The target is a peptidase inhibitor family I36 protein from Acrocarpospora, or possibly one domain of it.

Target sequence: MPGKWVRTALAVAAATVLLPAPANAATPCPFPGPLCLYDGPSFTGTVFTASALNPATGVCVDLTAHGWGGGRVKSAINRNTKTAVLYNSTNCTLSGPFQYIFPNQLVSPVGLTANSAYVY

Starting minibinder sequence: NMTVVEIVEEFIENTQEDSVEEVQREFQELMTELVKGGMKITLKEMPEVTDLIDEHLAELKRRAAAAQ

Modelled complex:
């Protein structure tokens, strides 16, 4: 990751001595296509990315199987063109709360304890 | 009884909102209330519902871009 995970690029080895820190945060979820889940608010902390091998059908991801269940997800961004869904269940069922994460929507805080996600 | 797909089709046809953010909020509220009321949504129906709302939101975005 970029250290404060941001950049970019750049730049600028000869000027490393005196370049000011960037005044702004990195663009969160700087990847085309995945659902990005963050374990801190406002897209901070560690990121978990998910996308389907078959985008036409999508896939249910059991977040608990990856260590990302149980309230770890605090914020989310969906860089896919199709809407993702977070579920309280572990198997993408509507037996409890659920939340749509629309394309390019920035969501903080996530409004449920997410244990699975349907992604494309 | 209407299926969830038919209900979402009717929501899209009858919504008067042109704001992407408002439609997103209203859609989430609709789906939440349907599930609270006992609607069962199958794994087959889930992508059908998603396709409908995604196409509508994409159309709203195209209209907003054309108006600028």

All structures and binding effects described here are computed predictions, and none has been measured.

## Variant 1: E17D

The binder's Glu17 sits in a loop and makes no lasting contact with the target. What happens when E17D shortens it?

Predicted affinity rises sharply, and this becomes the running best. Asp17 makes no lasting contact either, but the binder's Lys61 gains a hydrogen bond to the backbone of target Pro103. The effect may be indirect, perhaps through the loop's influence on how the helices sit.

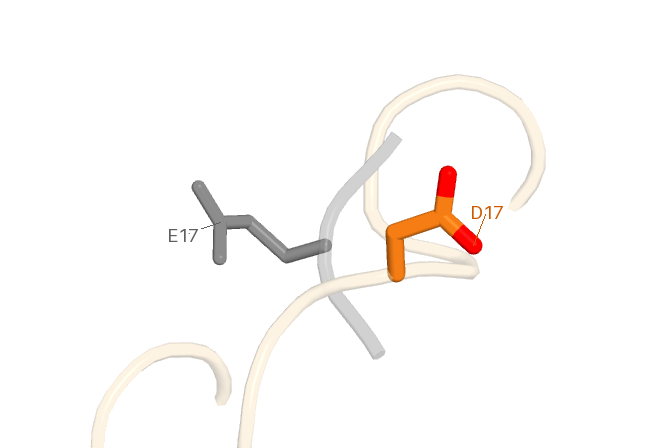
E17D, with the old side chain in gray and the new in orange; target residues, blue in other close-ups, are too distant to appear. These views use one predicted model apiece and draw its polar contacts as dashes; a bond that most other predictions lack is treated as absent in the text.

## Variant 2: F27M/V35N

On binder helix 2, Phe27 rests against target Tyr100 and Phe102, and Val35 against target Leu94 and Phe98. How does F27M/V35N fare?

Predicted affinity falls, so the running best stays. Met27 keeps both aromatic partners, while Asn35 touches target Phe98 and hydrogen-bonds to the backbone of Leu94 and Gly96. The binder's Lys61 loses its hydrogen bond. The new polar contacts may not repay the loss of an aromatic ring and a nonpolar side chain, though neither edit can be blamed alone.

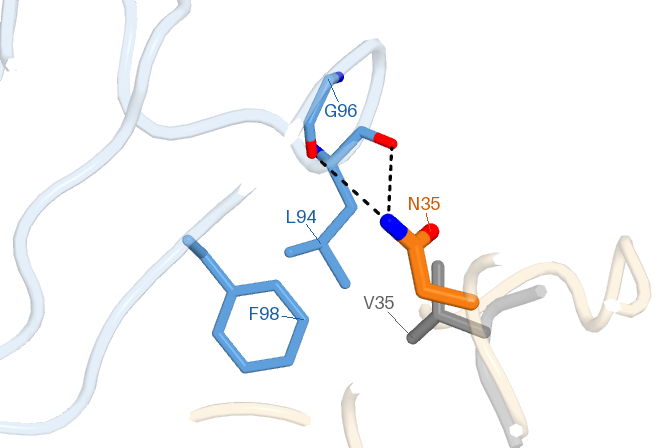
V35N with target Leu94, Gly96 and Phe98.

## Variant 3: L57W

Leu57, on binder helix 3, leans on target Phe102. What does the larger side chain of L57W do?

It brings a steep fall in predicted affinity and is discarded. Trp57 reaches both Phe102 and Pro103 of the target, but the bond from binder Lys61 to Pro103 disappears. The bulky indole may crowd this target loop.

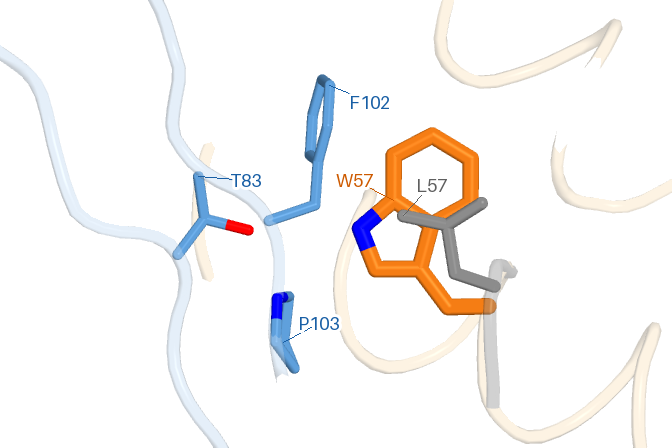
L57W with target Thr83, Phe102 and Pro103.

## Variant 4: I41M

Ile41, in a binder loop, lies against target Leu94. Does I41M make a difference?

Predicted affinity holds about level, and the edit is not kept. Met41 leaves Leu94 and only grazes target Tyr100, which suggests that the exact packing of this loop residue matters little.

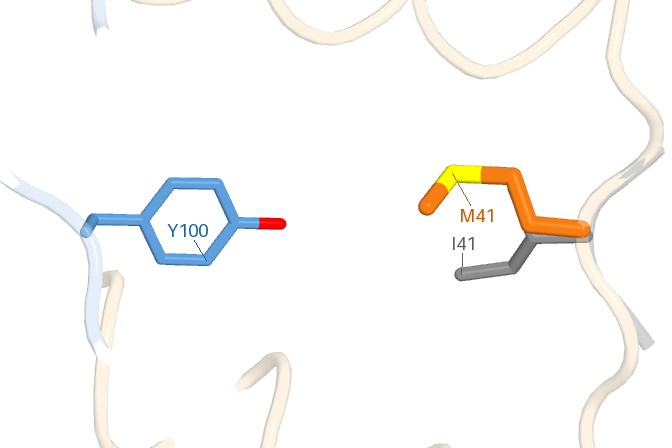
I41M near target Tyr100, with the old binder laid onto the new pose.

## Variant 5: M31F

Met31, on binder helix 2, nestles against the target's Phe98 and Tyr100. What follows when M31F adds a ring beside theirs?

Predicted affinity falls far below that of the running best, which keeps Met31. Phe31 touches the same partners, and helix 3 even gains contacts, including a hydrogen bond from binder Thr50 to target Tyr120. The contacts do not explain the loss; possibly flexible methionine fits where a rigid ring sits awkwardly.

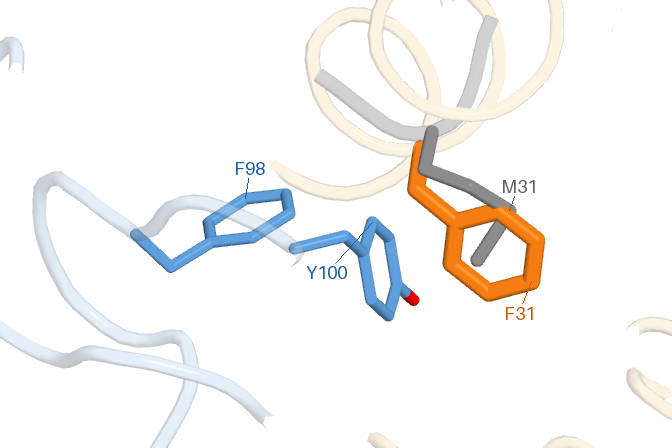
M31F with target Phe98 and Tyr100.

## Variant 6: F27L/Q28D

The binder's Phe27 meets target Tyr100 and Phe102, while its helix 2 neighbor Gln28 hydrogen-bonds to the backbone of target Phe98 and Tyr100. What comes of F27L/Q28D?

There is a large fall in predicted affinity, and both edits are dropped. The variant cannot be placed reliably on the target, so its contacts are unknown. Leucine offers less surface than phenylalanine, and aspartate lacks glutamine's reach and hydrogen-bond donor; either edit could be responsible.

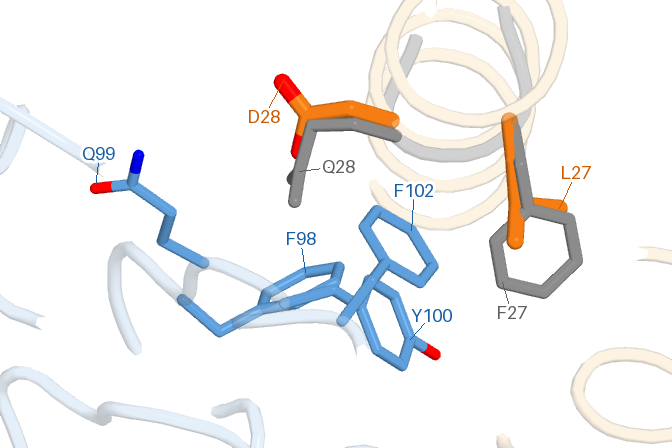
F27L/Q28D laid onto the earlier design's pose, with target Phe98, Gln99, Tyr100 and Phe102.

## Variant 7: M2R/I53V

The binder's Met2 lies in a loop with no stable target contact, and Ile53 on helix 3 touches target Phe102. Where does M2R/I53V leave the design?

Predicted affinity rises, and both edits enter the running best. Arg2 finds no stable partner, Val53 only brushes Phe102, and binder Thr50 now meets target Tyr100. A smaller residue 53 might let helix 3 settle differently, but its effect cannot be separated from that of Arg2.

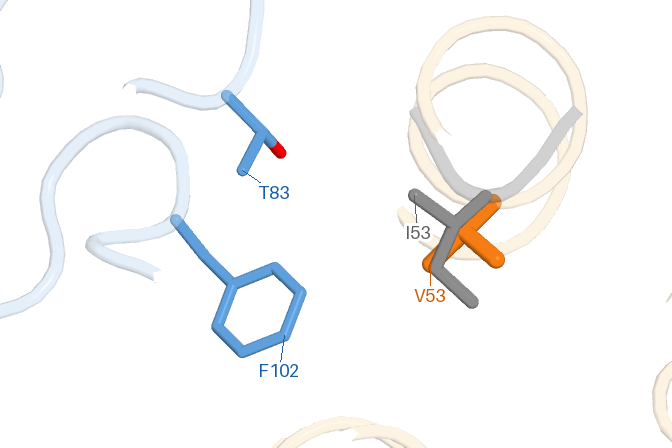
I53V with target Thr83 and Phe102.

## Variant 8: Q28D

The binder's Gln28 still hydrogen-bonds to the backbone of the target strand at Phe98 and Tyr100. What does Q28D do by itself?

Predicted affinity falls sharply, and Gln28 stays. No reliable binding arrangement emerges, so this edit alone could account for variant 6. Aspartate is probably too short for those bonds, and it would bring a negative charge toward backbone carbonyls without a hydrogen to donate.

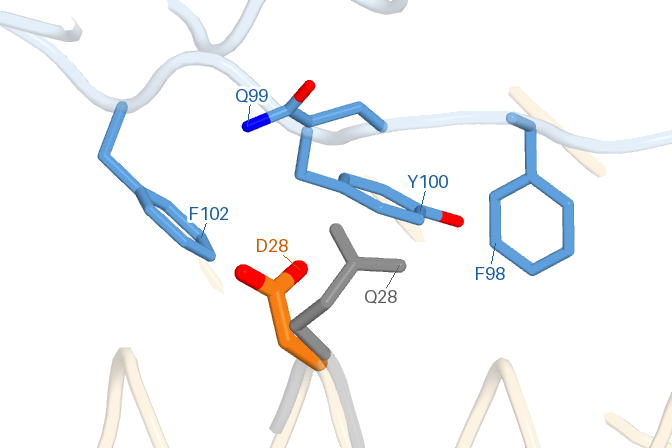
Q28D with target Phe98, Gln99, Tyr100 and Phe102.

## Variant 9: T50A

Thr50, on binder helix 3, contacts target Thr83 and Tyr100. How does trimming it with T50A turn out?

Predicted affinity hardly moves, and the running best stands. Ala50 retains both partners, so the hydroxyl appears dispensable. Elsewhere the binder's Leu43 and Met46 gain packing while Ile41 and Asp54 lose some, changes that may offset each other.

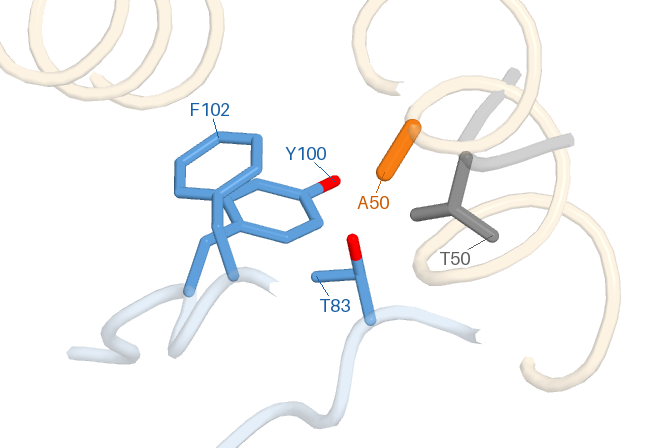
T50A with target Thr83, Tyr100 and Phe102.

## Variant 10: M31R

The binder's Met31 lies against target Phe98 and Tyr100. What is the effect of M31R, which keeps a long side chain and adds a charge?

The edit is rejected after a steep fall in predicted affinity. The model gives no dependable placement for this binder. Burying a charge on this largely nonpolar patch is probably costly; together with M31F, the result suggests that the site needs both nonpolar character and a suitable shape.

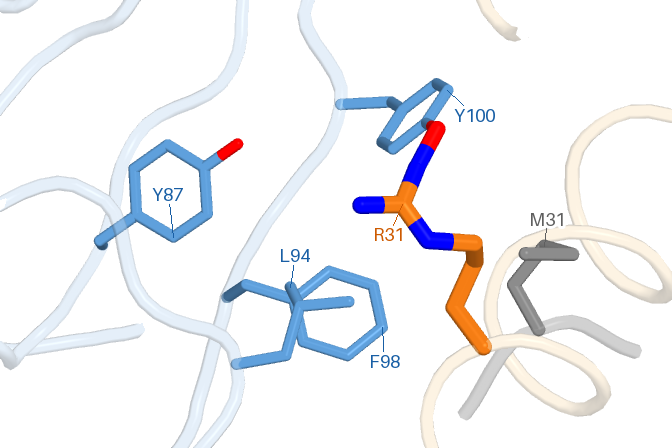
M31R with target Tyr87, Leu94, Phe98 and Tyr100.

## Variant 11: Q24S

Gln24, on binder helix 2, rests on target Phe102. How does the design respond to Q24S?

Predicted affinity falls a long way, so Gln24 remains. Ser24 still touches Phe102, while binder Thr50 loses contact with target Tyr100. These small changes explain little, though serine's short side chain may cover less of the ring.

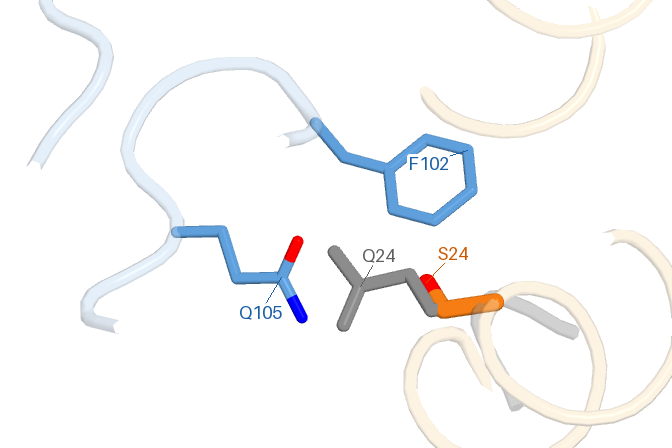
Q24S with target Phe102 and Gln105.

## Variant 12: P47I

Pro47, on binder helix 3, makes only glancing contact with target Tyr120. What does P47I bring?

Predicted affinity rises, making this the running best. Ile47 and the binder's Leu43 both settle against target Tyr118, and binder Met46 gains target Tyr87 and Phe98. Broader nonpolar packing probably helps, as may removing proline from a helix. The binder's Lys61 loses its bond to target Pro103, so that bond appears nonessential.

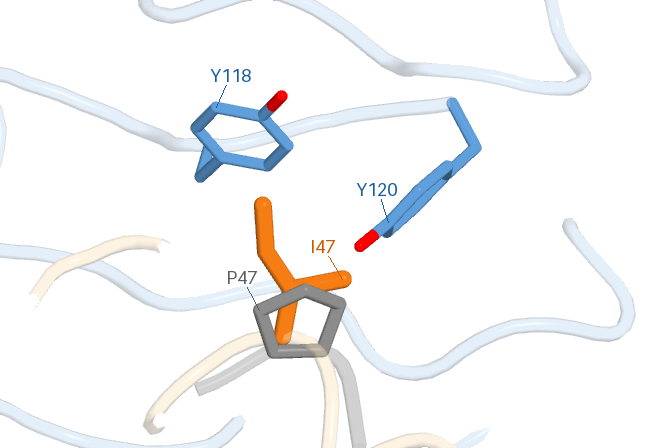
P47I with target Tyr118 and Tyr120.

## Variant 13: T32Y/L57N

Thr32 on binder helix 2 just grazes target Phe98, and Leu57 on helix 3 contacts target Phe102. What is the net result of T32Y/L57N?

Predicted affinity stays much the same, and neither edit is carried forward. Tyr32 lies against Phe98 and hydrogen-bonds to its backbone, but binder Gln28 loses its own bond there. Asn57 has no lasting target contact. Gains and losses may cancel, or both edits may matter little.

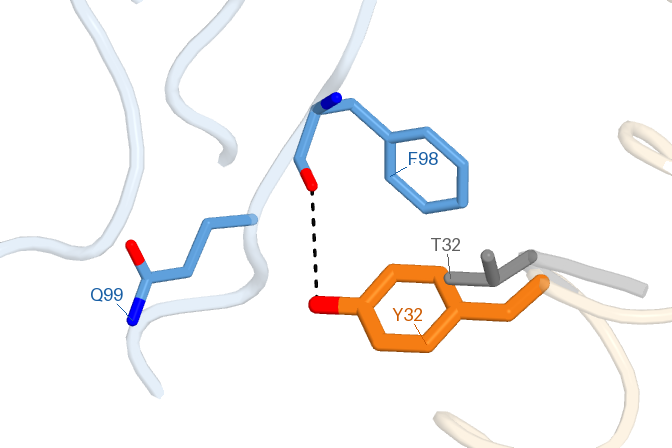
T32Y with target Phe98 and Gln99.

## Variant 14: T50V

The binder's Thr50 sits against target Thr83 and Tyr100. What if T50V swaps its hydroxyl for a methyl group?

With predicted affinity essentially unchanged, the running best stays. Val50 keeps both contacts, as alanine did, so the position seems to accept small side chains whether polar or not.

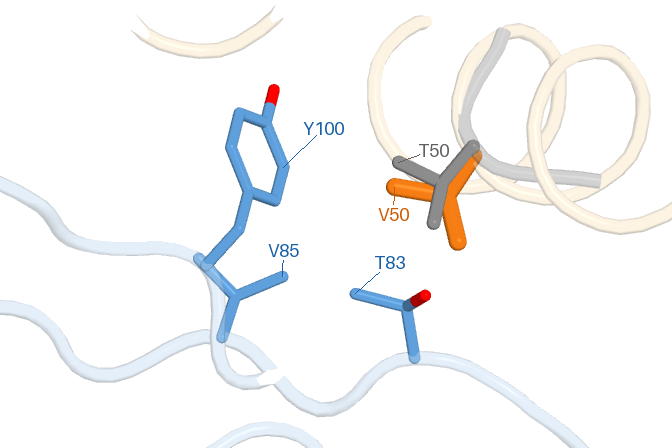
T50V with target Thr83, Val85 and Tyr100.

## Variant 15: L43Q

Leu43, on binder helix 3, now touches target Tyr118. How does the polar edit L43Q compare?

Predicted affinity is about the same, and Leu43 is retained. Gln43 also lies against Tyr118, although the binder's Met46 and Thr50 lose some packing. This site may be exposed enough to accommodate an amide.

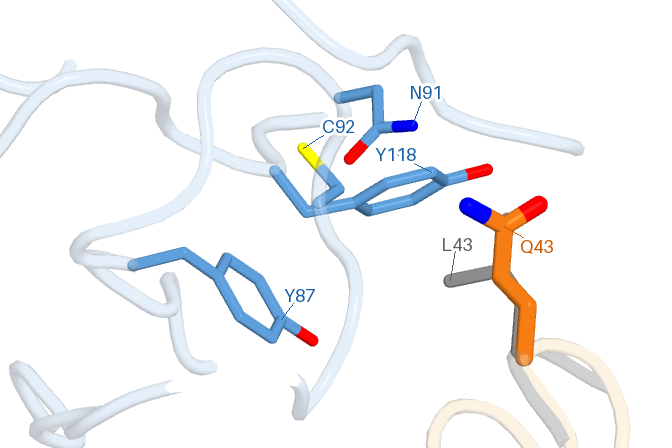
L43Q with target Tyr87, Asn91, Cys92 and Tyr118.

## Variant 16: I41M

The binder's loop residue Ile41 still contacts target Leu94. What does I41M do now that helix 3 has changed?

Again predicted affinity holds steady, and the edit is left out. This time Met41 stays on Leu94, while binder Met46 loses contact with target Tyr87, Phe98 and Tyr100. Either nonpolar residue seems adequate at 41, and those Met46 contacts appear dispensable.

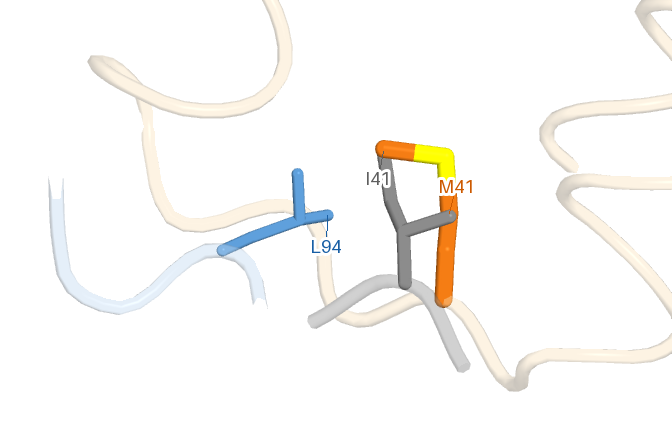
I41M with target Leu94.

## Variant 17: I47V/L57N

On binder helix 3, Ile47 meets target Tyr118 and Leu57 meets target Phe102. What happens with I47V/L57N?

Little changes in predicted affinity, so the running best stands. Val47 keeps Tyr118, while Asn57 again has no stable partner. Valine seems sufficient at 47, and position 57 seems to tolerate lost contact better than added bulk, though L57N is tested here only in combination.

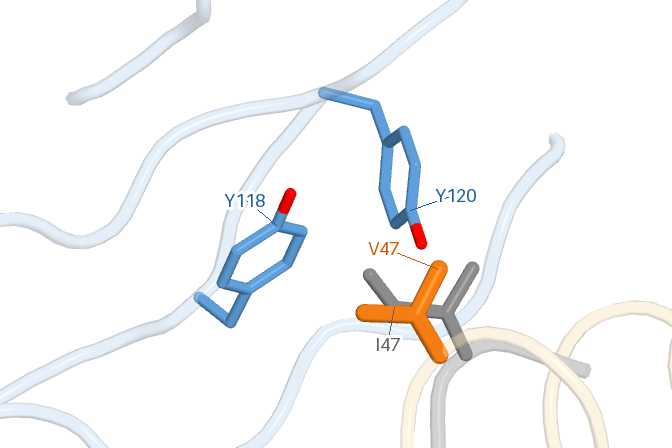
I47V with target Tyr118 and Tyr120.

## Variant 18: Q24E/T32E

On binder helix 2, Gln24 lies on target Phe102 and Thr32 skims target Phe98. How do the negative charges of Q24E/T32E play out?

They leave predicted affinity roughly level and are not adopted. Glu24 keeps Phe102, and Glu32 rests against Phe98. Given the result with serine, length may matter more than charge at 24, although the second edit could mask a cost.

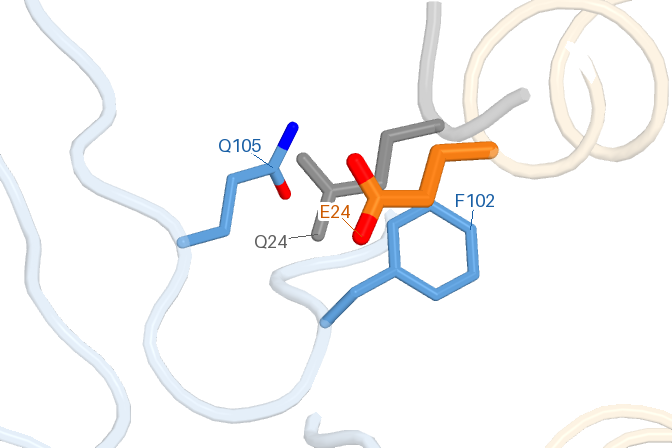
Q24E with target Phe102 and Gln105.

## Variant 19: I41R

The binder's Ile41 makes a nonpolar contact with target Leu94. What results from I41R?

Predicted affinity falls, and Ile41 stays. Arg41 scarcely reaches Leu94, and the binder's Met46 and Thr50 lose some packing. Methionine at 41 gave up similar contacts without penalty, so arginine's charge or greater size is the likelier cause.

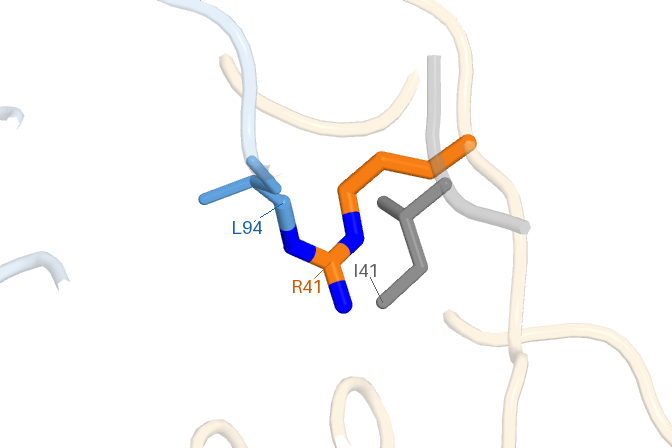
I41R with target Leu94.

## The final design

The overall best is variant 12, which carries M2R/E17D/P47I/I53V and has a far higher predicted affinity than the start. Its interface is modelled with confidence.

Final sequence: NRTVVEIVEEFIENTQDDSVEEVQREFQELMTELVKGGMKITLKEMIEVTDLVDEHLAELKRRAAAAQ

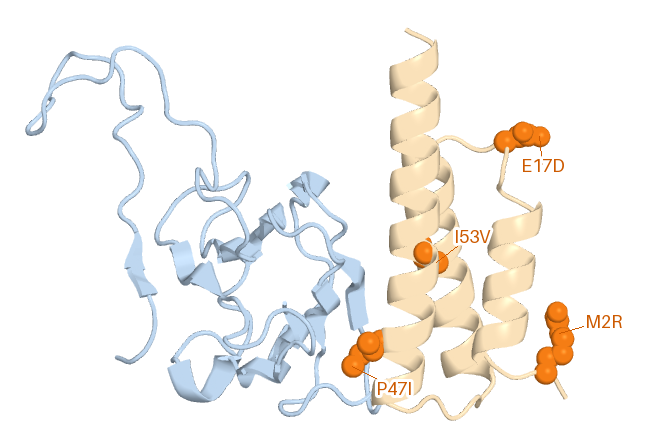
The final complex, with the target in pale blue, the binder in pale orange and side chains that differ from the start as orange spheres.

## What this target wants

The predictions favor a binder whose helix 2 covers the target's Leu94, Phe98, Tyr100 and Phe102. The clearest preferences on that helix are glutamine at 28 to hydrogen-bond with the target strand, flexible nonpolar methionine at 31, and a side chain of glutamine's length at 24. Aromatic Phe27 and nonpolar Val35 are also favored, though the evidence comes only from paired edits.

On binder helix 3, the predictions favor isoleucine or probably valine at 47, against target Tyr118, and accept threonine, alanine or valine at 50 and leucine or glutamine at 43. The binder's Met46 covers the nonpolar patch and Asp54 hydrogen-bonds to target Thr83, but neither is tested by an edit. In the binder's loops, a nonpolar residue suits 41, and Asp17 is strongly favored despite lying outside the interface. Arg2 and Val53 are favored as a pair.

The predictions argue against aspartate at binder position 28, phenylalanine or arginine at 31, serine at 24, tryptophan at 57 and arginine at 41. Added contacts alone do not reliably raise predicted affinity; side chains of suitable length, shape and polarity appear to count for more.